The target is a YlbF family regulator, or possibly one domain of it. Its binding site is a largely helical surface where nonpolar side chains lie beside charged and polar ones.

Target sequence: MDQLHQLSGELQRNHTMLASATNFIQAQTMRKRVDELTAEQSRLMDELVELYPDAEARDRYRALSSRIEELQKQIKTSQDIQELRELEGKIESTVGEWVHHFQSMVAALMGAPPPQNA

Starting binder, an 80-residue minibinder: SSSSKRFRLLLKVAILFVEIIENKDPDKVKSKIKELIEYGKDNDDLEDIVSFLRELLEEDGDDPDKIAERLREFLRRKLF

Predicted structure:
Amino acid sequence: MDQLHQLSGELQRNHTMLASATNFIQAQTMRKRVDELTAEQSRLMDELVELYPDAEARDRYRALSSRIEELQKQIKTSQDIQELRELEGKIESTVGEWVHHFQSMVAALMGAPPPQNA
Amino acid sequence: SSSSKRFRLLLKVAILFVEIIENKDPDKVKSKIKELIEYGKDNDDLEDIVSFLRELLEEDGDDPDKIAERLREFLRRKLF
């Protein structure tokens, strides 16, 4: 649990930092760092998801991942402070769903009860 | 970044667990465990995981069923 919450927090902080970057050099440096940190983790998570037997669960994971990528793209191109605030809320919610769904898939693979989140 | 490598190592251990369930080849399992030990060695934040993997290799190296059982219990403590 703590490791998966740490991932969620790290992704949210990185996206928030990108949205708040005030100069081009800072934004480029932060983007490169975000890309490096997430690429290996995403590859490993995808590999584990591909081992999960239920196709509907795999499809939901992919849909949430794609939605996160779309939101990241919108944040990079937005110049409207109100739009950025709304996108931050959507990213937080979507990342939360993505983490919860991933945790449930991993718990099932381990023969463990799903995370409590009713 | 050290916390990030810890998560990546735990994901690799989870993948190993699933691979053992699907294919119980002891030589392949031992080779994978050695790879994970190499990945995590010389890092204080990963030492609990590395020490566990070394124990598996030393105590249960030819018994994939027991390795899988111990991996499952370890992952439940570390991921949840």

Every structure here is computed, and every verdict on binding comes from calculation rather than experiment. The binder initially meets the target through its first and fourth helices and its last residue. Each candidate carries substitutions in the parent, the best binder so far, and replaces it only by ranking higher.

## Candidate 1

What do A14E and F80I do together?

Result: The pair is predicted to be strongly deleterious. In the parent, A14 in helix 1 rests against target L48, and terminal F80 touches target Q103, V106 and A107. The candidate cannot be placed reliably. A charge beside leucine is a plausible cause, but neither substitution is tested alone.

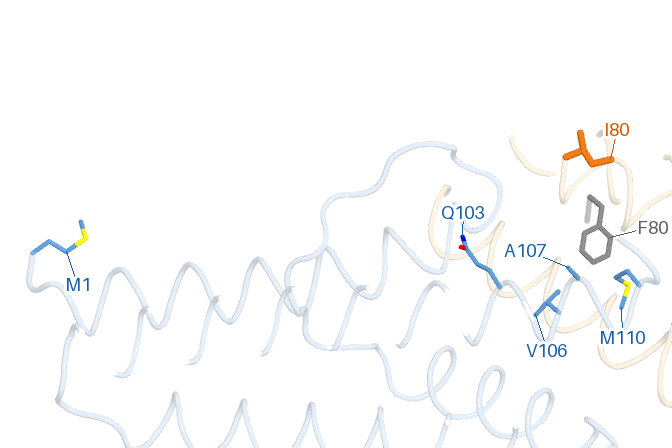
F80I near target Q103, V106 and A107, with the old side chain gray, the new one orange and target residues blue. The close-ups each come from a single predicted structure, whose polar contacts are dashed; the description keeps to bonds found in a majority of the models.

## Candidate 2

Does K78R, in helix 4, change anything?

Result: It is predicted to be neutral, and the parent stays. Lysine only grazes target Q3, and arginine finds no lasting partner. Exchanging positive residues at the periphery apparently matters little.

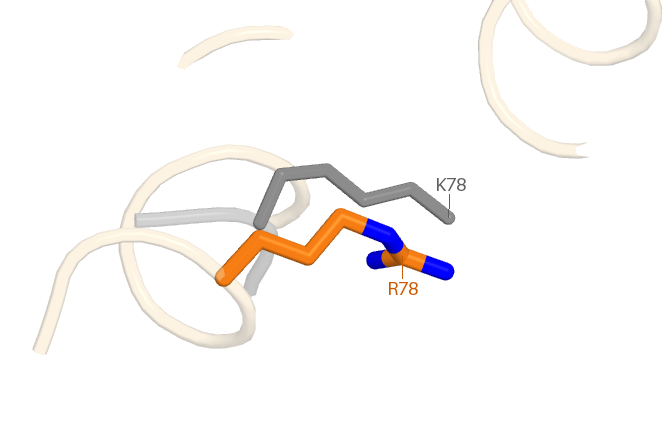
K78R, with no target residue close enough to draw.

## Candidate 3

How does R8I fare in helix 1?

Result: Predicted affinity is higher, and this becomes the parent. Isoleucine keeps arginine's contacts with target E40 and L44 and adds Q41, while binder I15 also reaches target L44. Despite the nearby glutamate, compact nonpolar packing seems more useful here than a long, charged side chain.

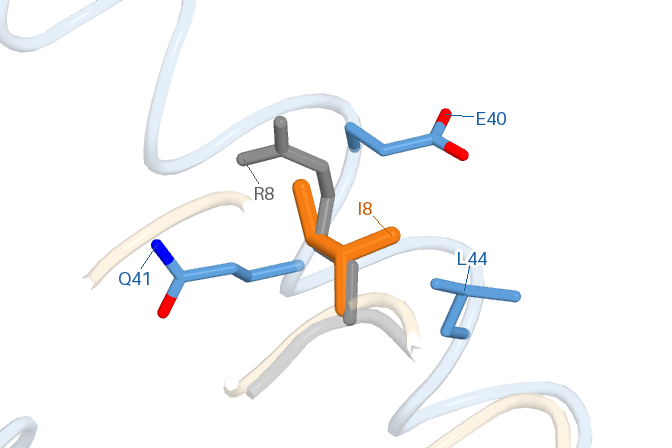
R8I beside target E40, Q41 and L44.

## Candidate 4

What about I8L at the same position?

Result: The candidate ranks lower. Leucine touches the same target residues, E40, Q41 and L44, so the contacts do not explain the drop. Isoleucine's branch near the backbone may fit more closely.

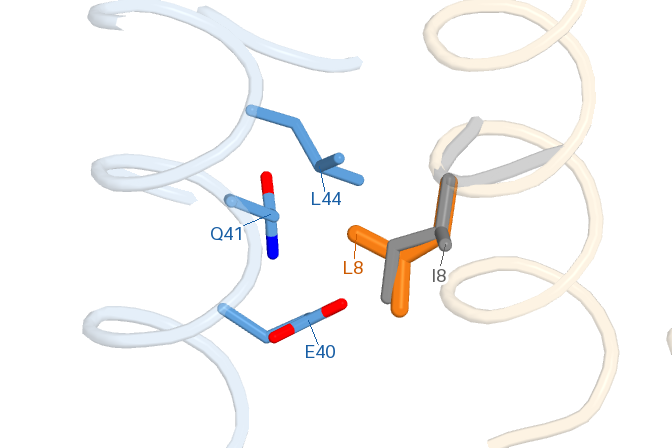
I8L beside target E40, Q41 and L44.

## Candidate 5

What happens with L11D, in helix 1?

Result: It is predicted to bind far worse. L11 nestles against target L44 and F102, whereas the aspartate variant has no dependable binding mode. Burying a carboxylate among these nonpolar groups would probably cost hydration with nothing in return.

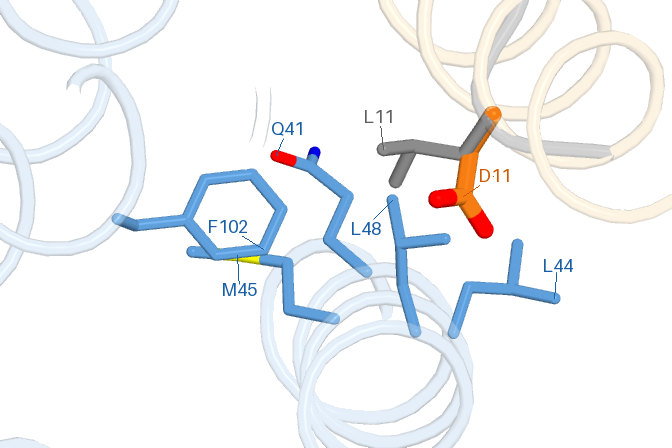
L11D overlaid on the parent's pose, near target L44, M45 and F102.

## Candidate 6

How do S1K and F17L perform?

Result: Together they are predicted to impair binding. Neither residue at the binder's first position holds on to the target. In helix 1, leucine retains phenylalanine's contact with target M110. Hydrogen bonds appear from binder S4 to target E10 and from binder R72 to the target M110 backbone. Losing the ring may outweigh them, though the contacts leave the cause open.

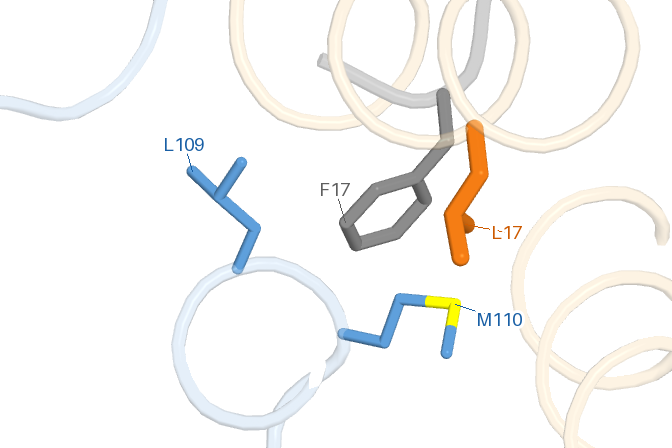
F17L near target L109 and M110.

## Candidate 7

What follows from F7W with L11V, both in helix 1?

Result: Predicted affinity is much lower. Tryptophan keeps target L7 and Q41, gives up L4, and adds L44 and M45. The shorter valine keeps target L44 but loses F102. Binder K12 also loses its salt bridge to target E40. Enlarging one side chain while shrinking its neighbor may unsettle the helix's fit.

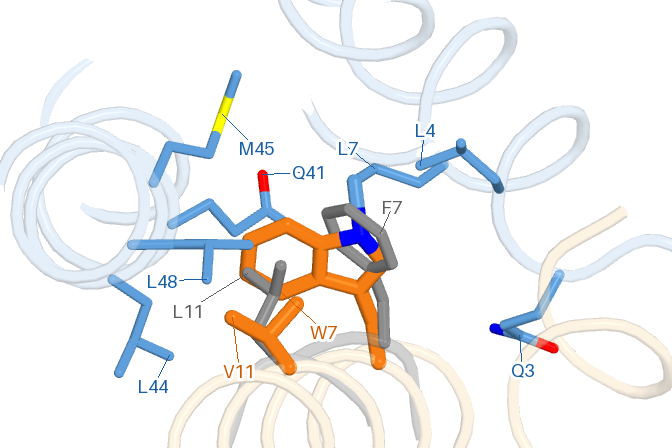
F7W and L11V near target L7, Q41, L44 and M45.

## Candidate 8

How does L11I compare?

Result: It is predicted to bind worse. Isoleucine retains target L44 and F102 and adds L48, but binder F7 loses target Q41 and binder I15 loses target L44. Position 11 appears sensitive to shape as well as hydrophobicity.

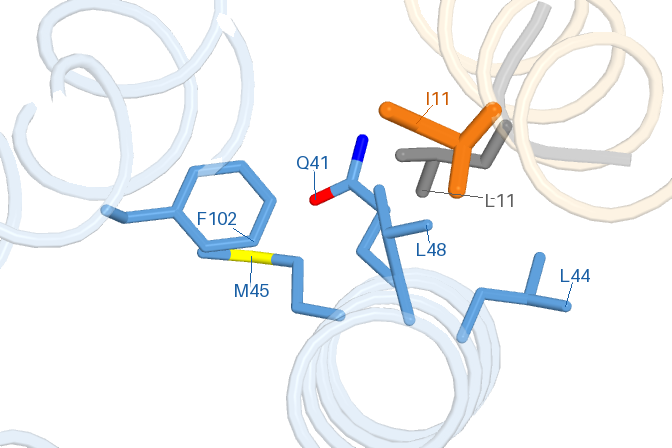
L11I near target L44, L48 and F102.

## Candidate 9

What is the effect of F7M plus R72E?

Result: The combination ranks lower. Methionine keeps target L7 and gains Q3 but loses L4 and Q41. In helix 4, glutamate only brushes target M110, which the longer arginine lies against. Either loss of packing could be responsible.

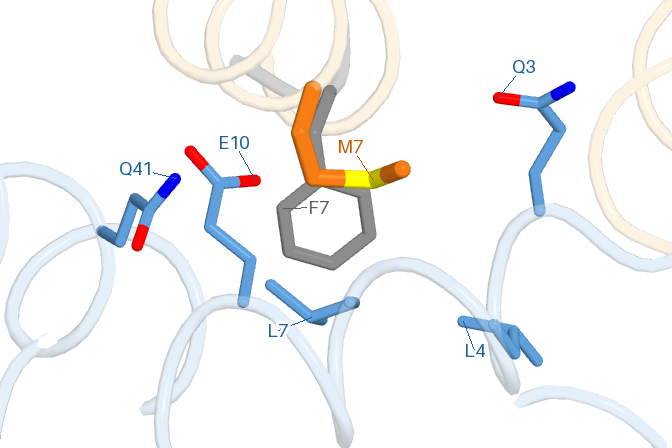
F7M near target Q3, L4, L7 and Q41.

## Candidate 10

And R72P on its own?

Result: This substitution is predicted to be deleterious. Proline still touches target M110, and binder F80 gains target Q103, so the contacts offer no clear explanation. Proline lacks a backbone amide hydrogen and may disturb helix 4.

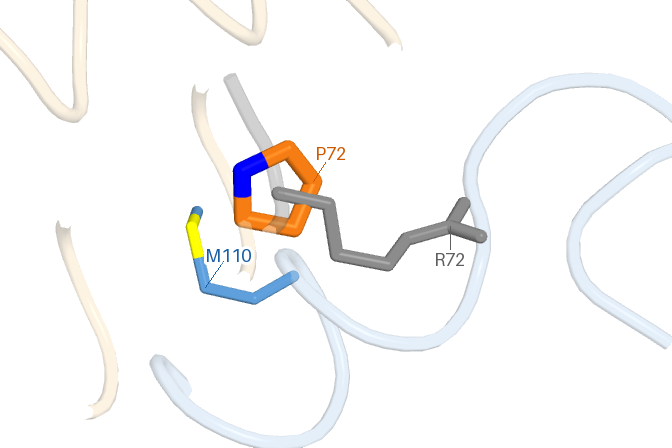
R72P beside target M110.

## Candidate 11

Where do L11K and F80L lead?

Result: The candidate ranks far lower. No trustworthy complex emerges to compare with L11's packing on target L44 and F102, or F80's on target L4, V106, A107 and A112. As with L11D, buried charge is a likely problem, although F80L may contribute.

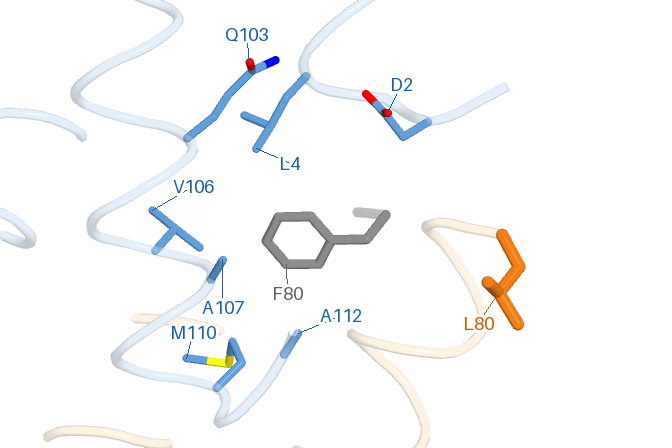
F80L overlaid on the parent's pose, near target L4, V106, A107 and A112.

## Candidate 12

What does A14Y do?

Result: It is predicted to impair binding severely. Alanine fits against target L48, but with tyrosine the binder's placement becomes uncertain. Considered alongside the A14E candidate, this suggests there is little room beyond a methyl group.

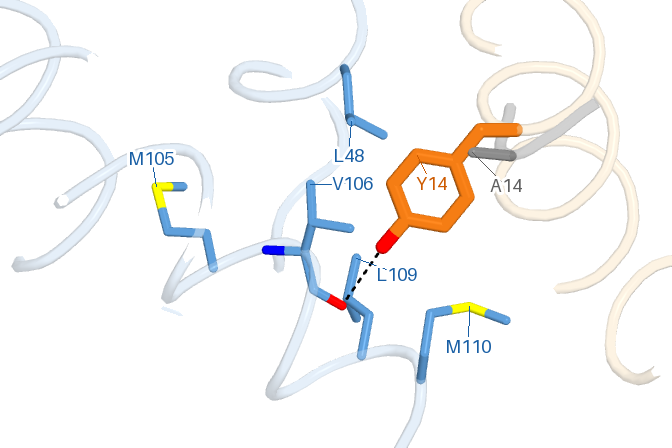
A14Y near target L48, M105, V106 and L109.

## Candidate 13

How do E19K and F80V fare together?

Result: The pair is predicted to be beneficial, and both are carried forward. In helix 1, E19 sits near the similarly charged target E47, whereas lysine forms a salt bridge with it and touches target L51. Valine keeps target V106 and A107, trading L4 and A112 for M110. Binder R72 hydrogen-bonds to the target M110 backbone, and binder R76 leans on that methionine. Turning repulsion into attraction is an appealing explanation, but it is not isolated.

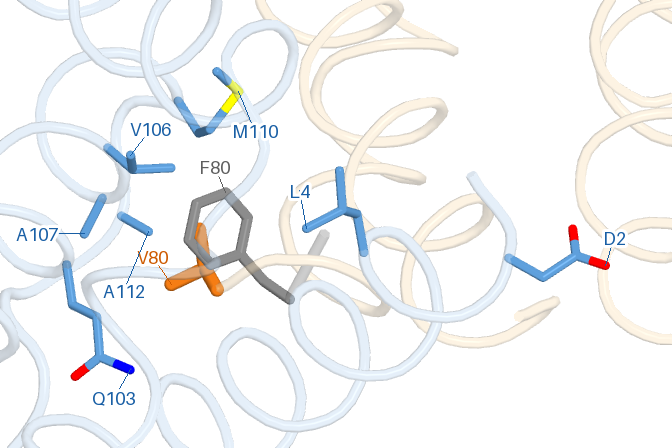
F80V near target V106, A107 and M110.

## Candidate 14

What comes of F17H with K19Y?

Result: Predicted affinity is lower. Histidine still meets target M110, but tyrosine gives up the salt bridge to target E47 and the contact with L51. Binder R72 loses its hydrogen bond, and binder R76 leaves target M110 and A112. The missing charge pair may matter, as may the more polar ring at 17.

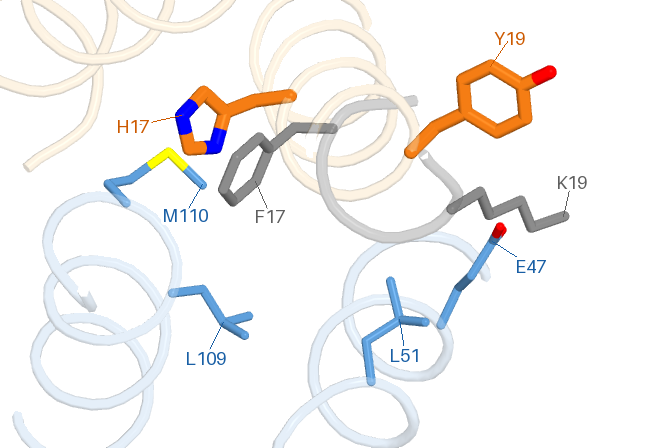
F17H and K19Y near target E47, L51, L109 and M110.

## Candidate 15

How do L11M and L75I compare with the parent?

Result: They are predicted to be highly deleterious. Methionine keeps target L44 and F102 and exchanges M45 for L48. In helix 4, isoleucine touches target M110 as leucine does. Binder A14, V18 and V80 lose target L48, L109 and M110, respectively, suggesting a looser fit that either substitution could cause.

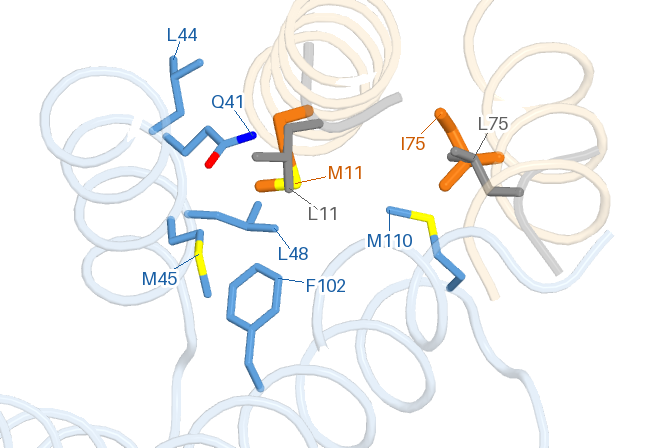
L11M and L75I near target L44, L48, F102 and M110.

## Candidate 16

What does I15M change in helix 1?

Result: The candidate is predicted to bind much worse. Methionine keeps target E47 and L48 but moves from L44 to L51. Binder K19 loses both its salt bridge and target L51, and binder V18 loses target L109. The longer side chain may displace these neighbors.

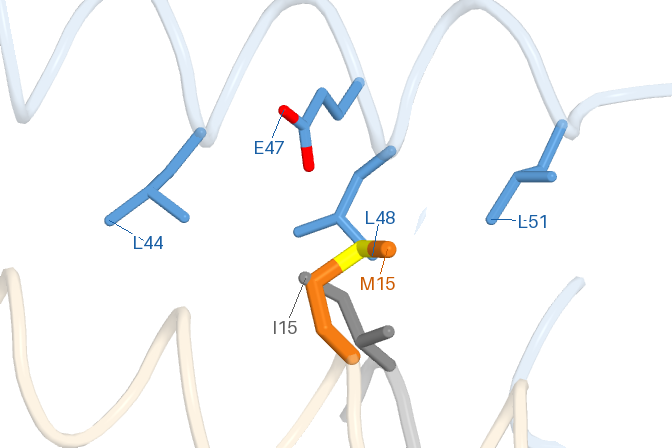
I15M near target L44, E47, L48 and L51.

## Candidate 17

What happens with F7L?

Result: It ranks about level, so the parent stays. Phenylalanine contacts target Q41 and M45, whereas leucine touches target L7 instead, and binder L11 loses target M45. An aromatic ring seems dispensable here.

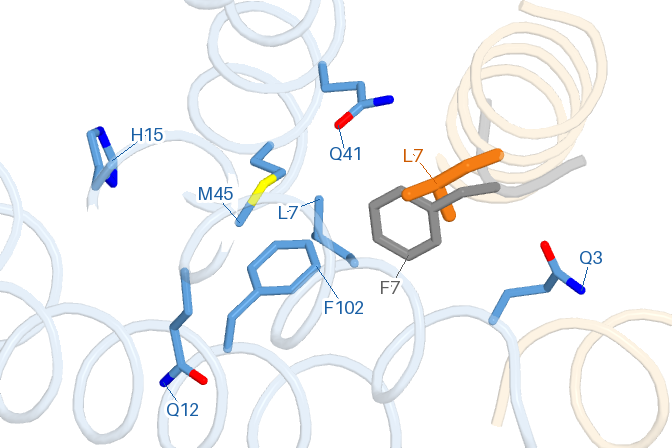
F7L near target L7, Q41 and M45.

## Candidate 18

What do F17Y and E22K do in helix 1?

Result: They are predicted to improve binding, and both are kept. Tyrosine preserves the ring's contact with target M110. E22 only skims target L51, while lysine lies against it and hydrogen-bonds to its backbone. That attachment may help, but the binder also shifts position, and neither substitution can take sole credit.

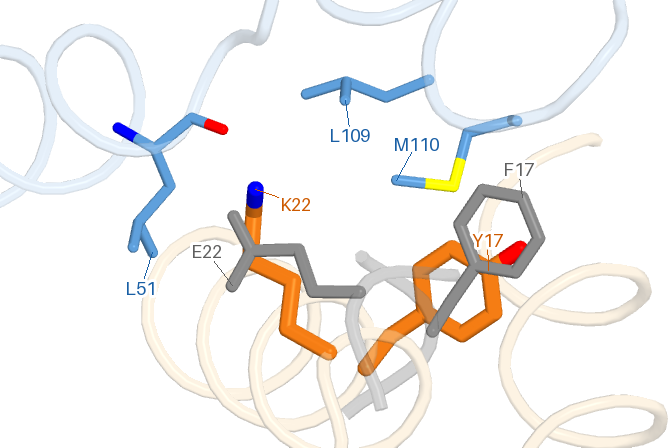
F17Y and E22K near target L51, L109 and M110.

## What the target wants

Candidate 18 is the best overall. It carries R8I, F17Y, E19K, E22K and F80V, ranks far higher than the start, and has a confidently predicted interface.

Final sequence: SSSSKRFILLLKVAILYVKIIKNKDPDKVKSKIKELIEYGKDNDDLEDIVSFLRELLEEDGDDPDKIAERLREFLRRKLV

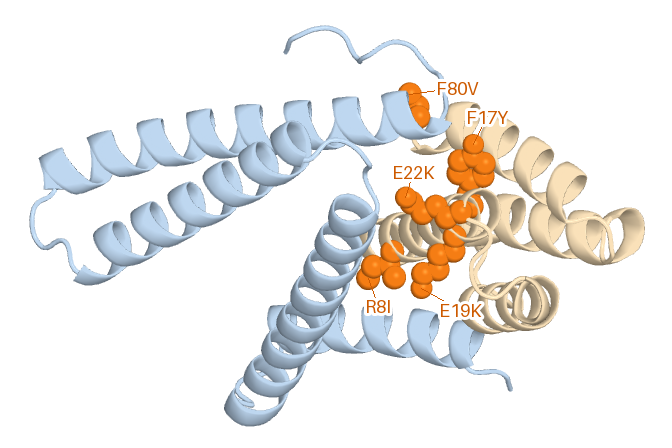
The final complex, with the target pale blue, the binder pale orange and side chains that differ from the start as orange spheres.

The predictions favor a closely fitted nonpolar face on binder helix 1: isoleucine at 8 against target L37, E40, Q41 and L44; leucine at 11 against target L44 and F102; small alanine at 14 against target L48; and isoleucine at 15 against target L44, E47 and L48. Binder V18 extends this face to target L51 and L109, while position 7 accepts phenylalanine or leucine.

At the edges, the favored design pairs binder K12 and K19 with target E40 and E47, and binder K22 with the target L51 backbone. Binder Y17, R72, L75, R76 and V80 gather around target M110. Support for K19, K22, Y17 and V80 comes only from paired substitutions.

The predictions argue against charge at binder position 11, bulk at 14 and proline at 72. They also discourage conservative-looking swaps at 8, 11 and 15, where side-chain shape appears to matter alongside hydrophobicity.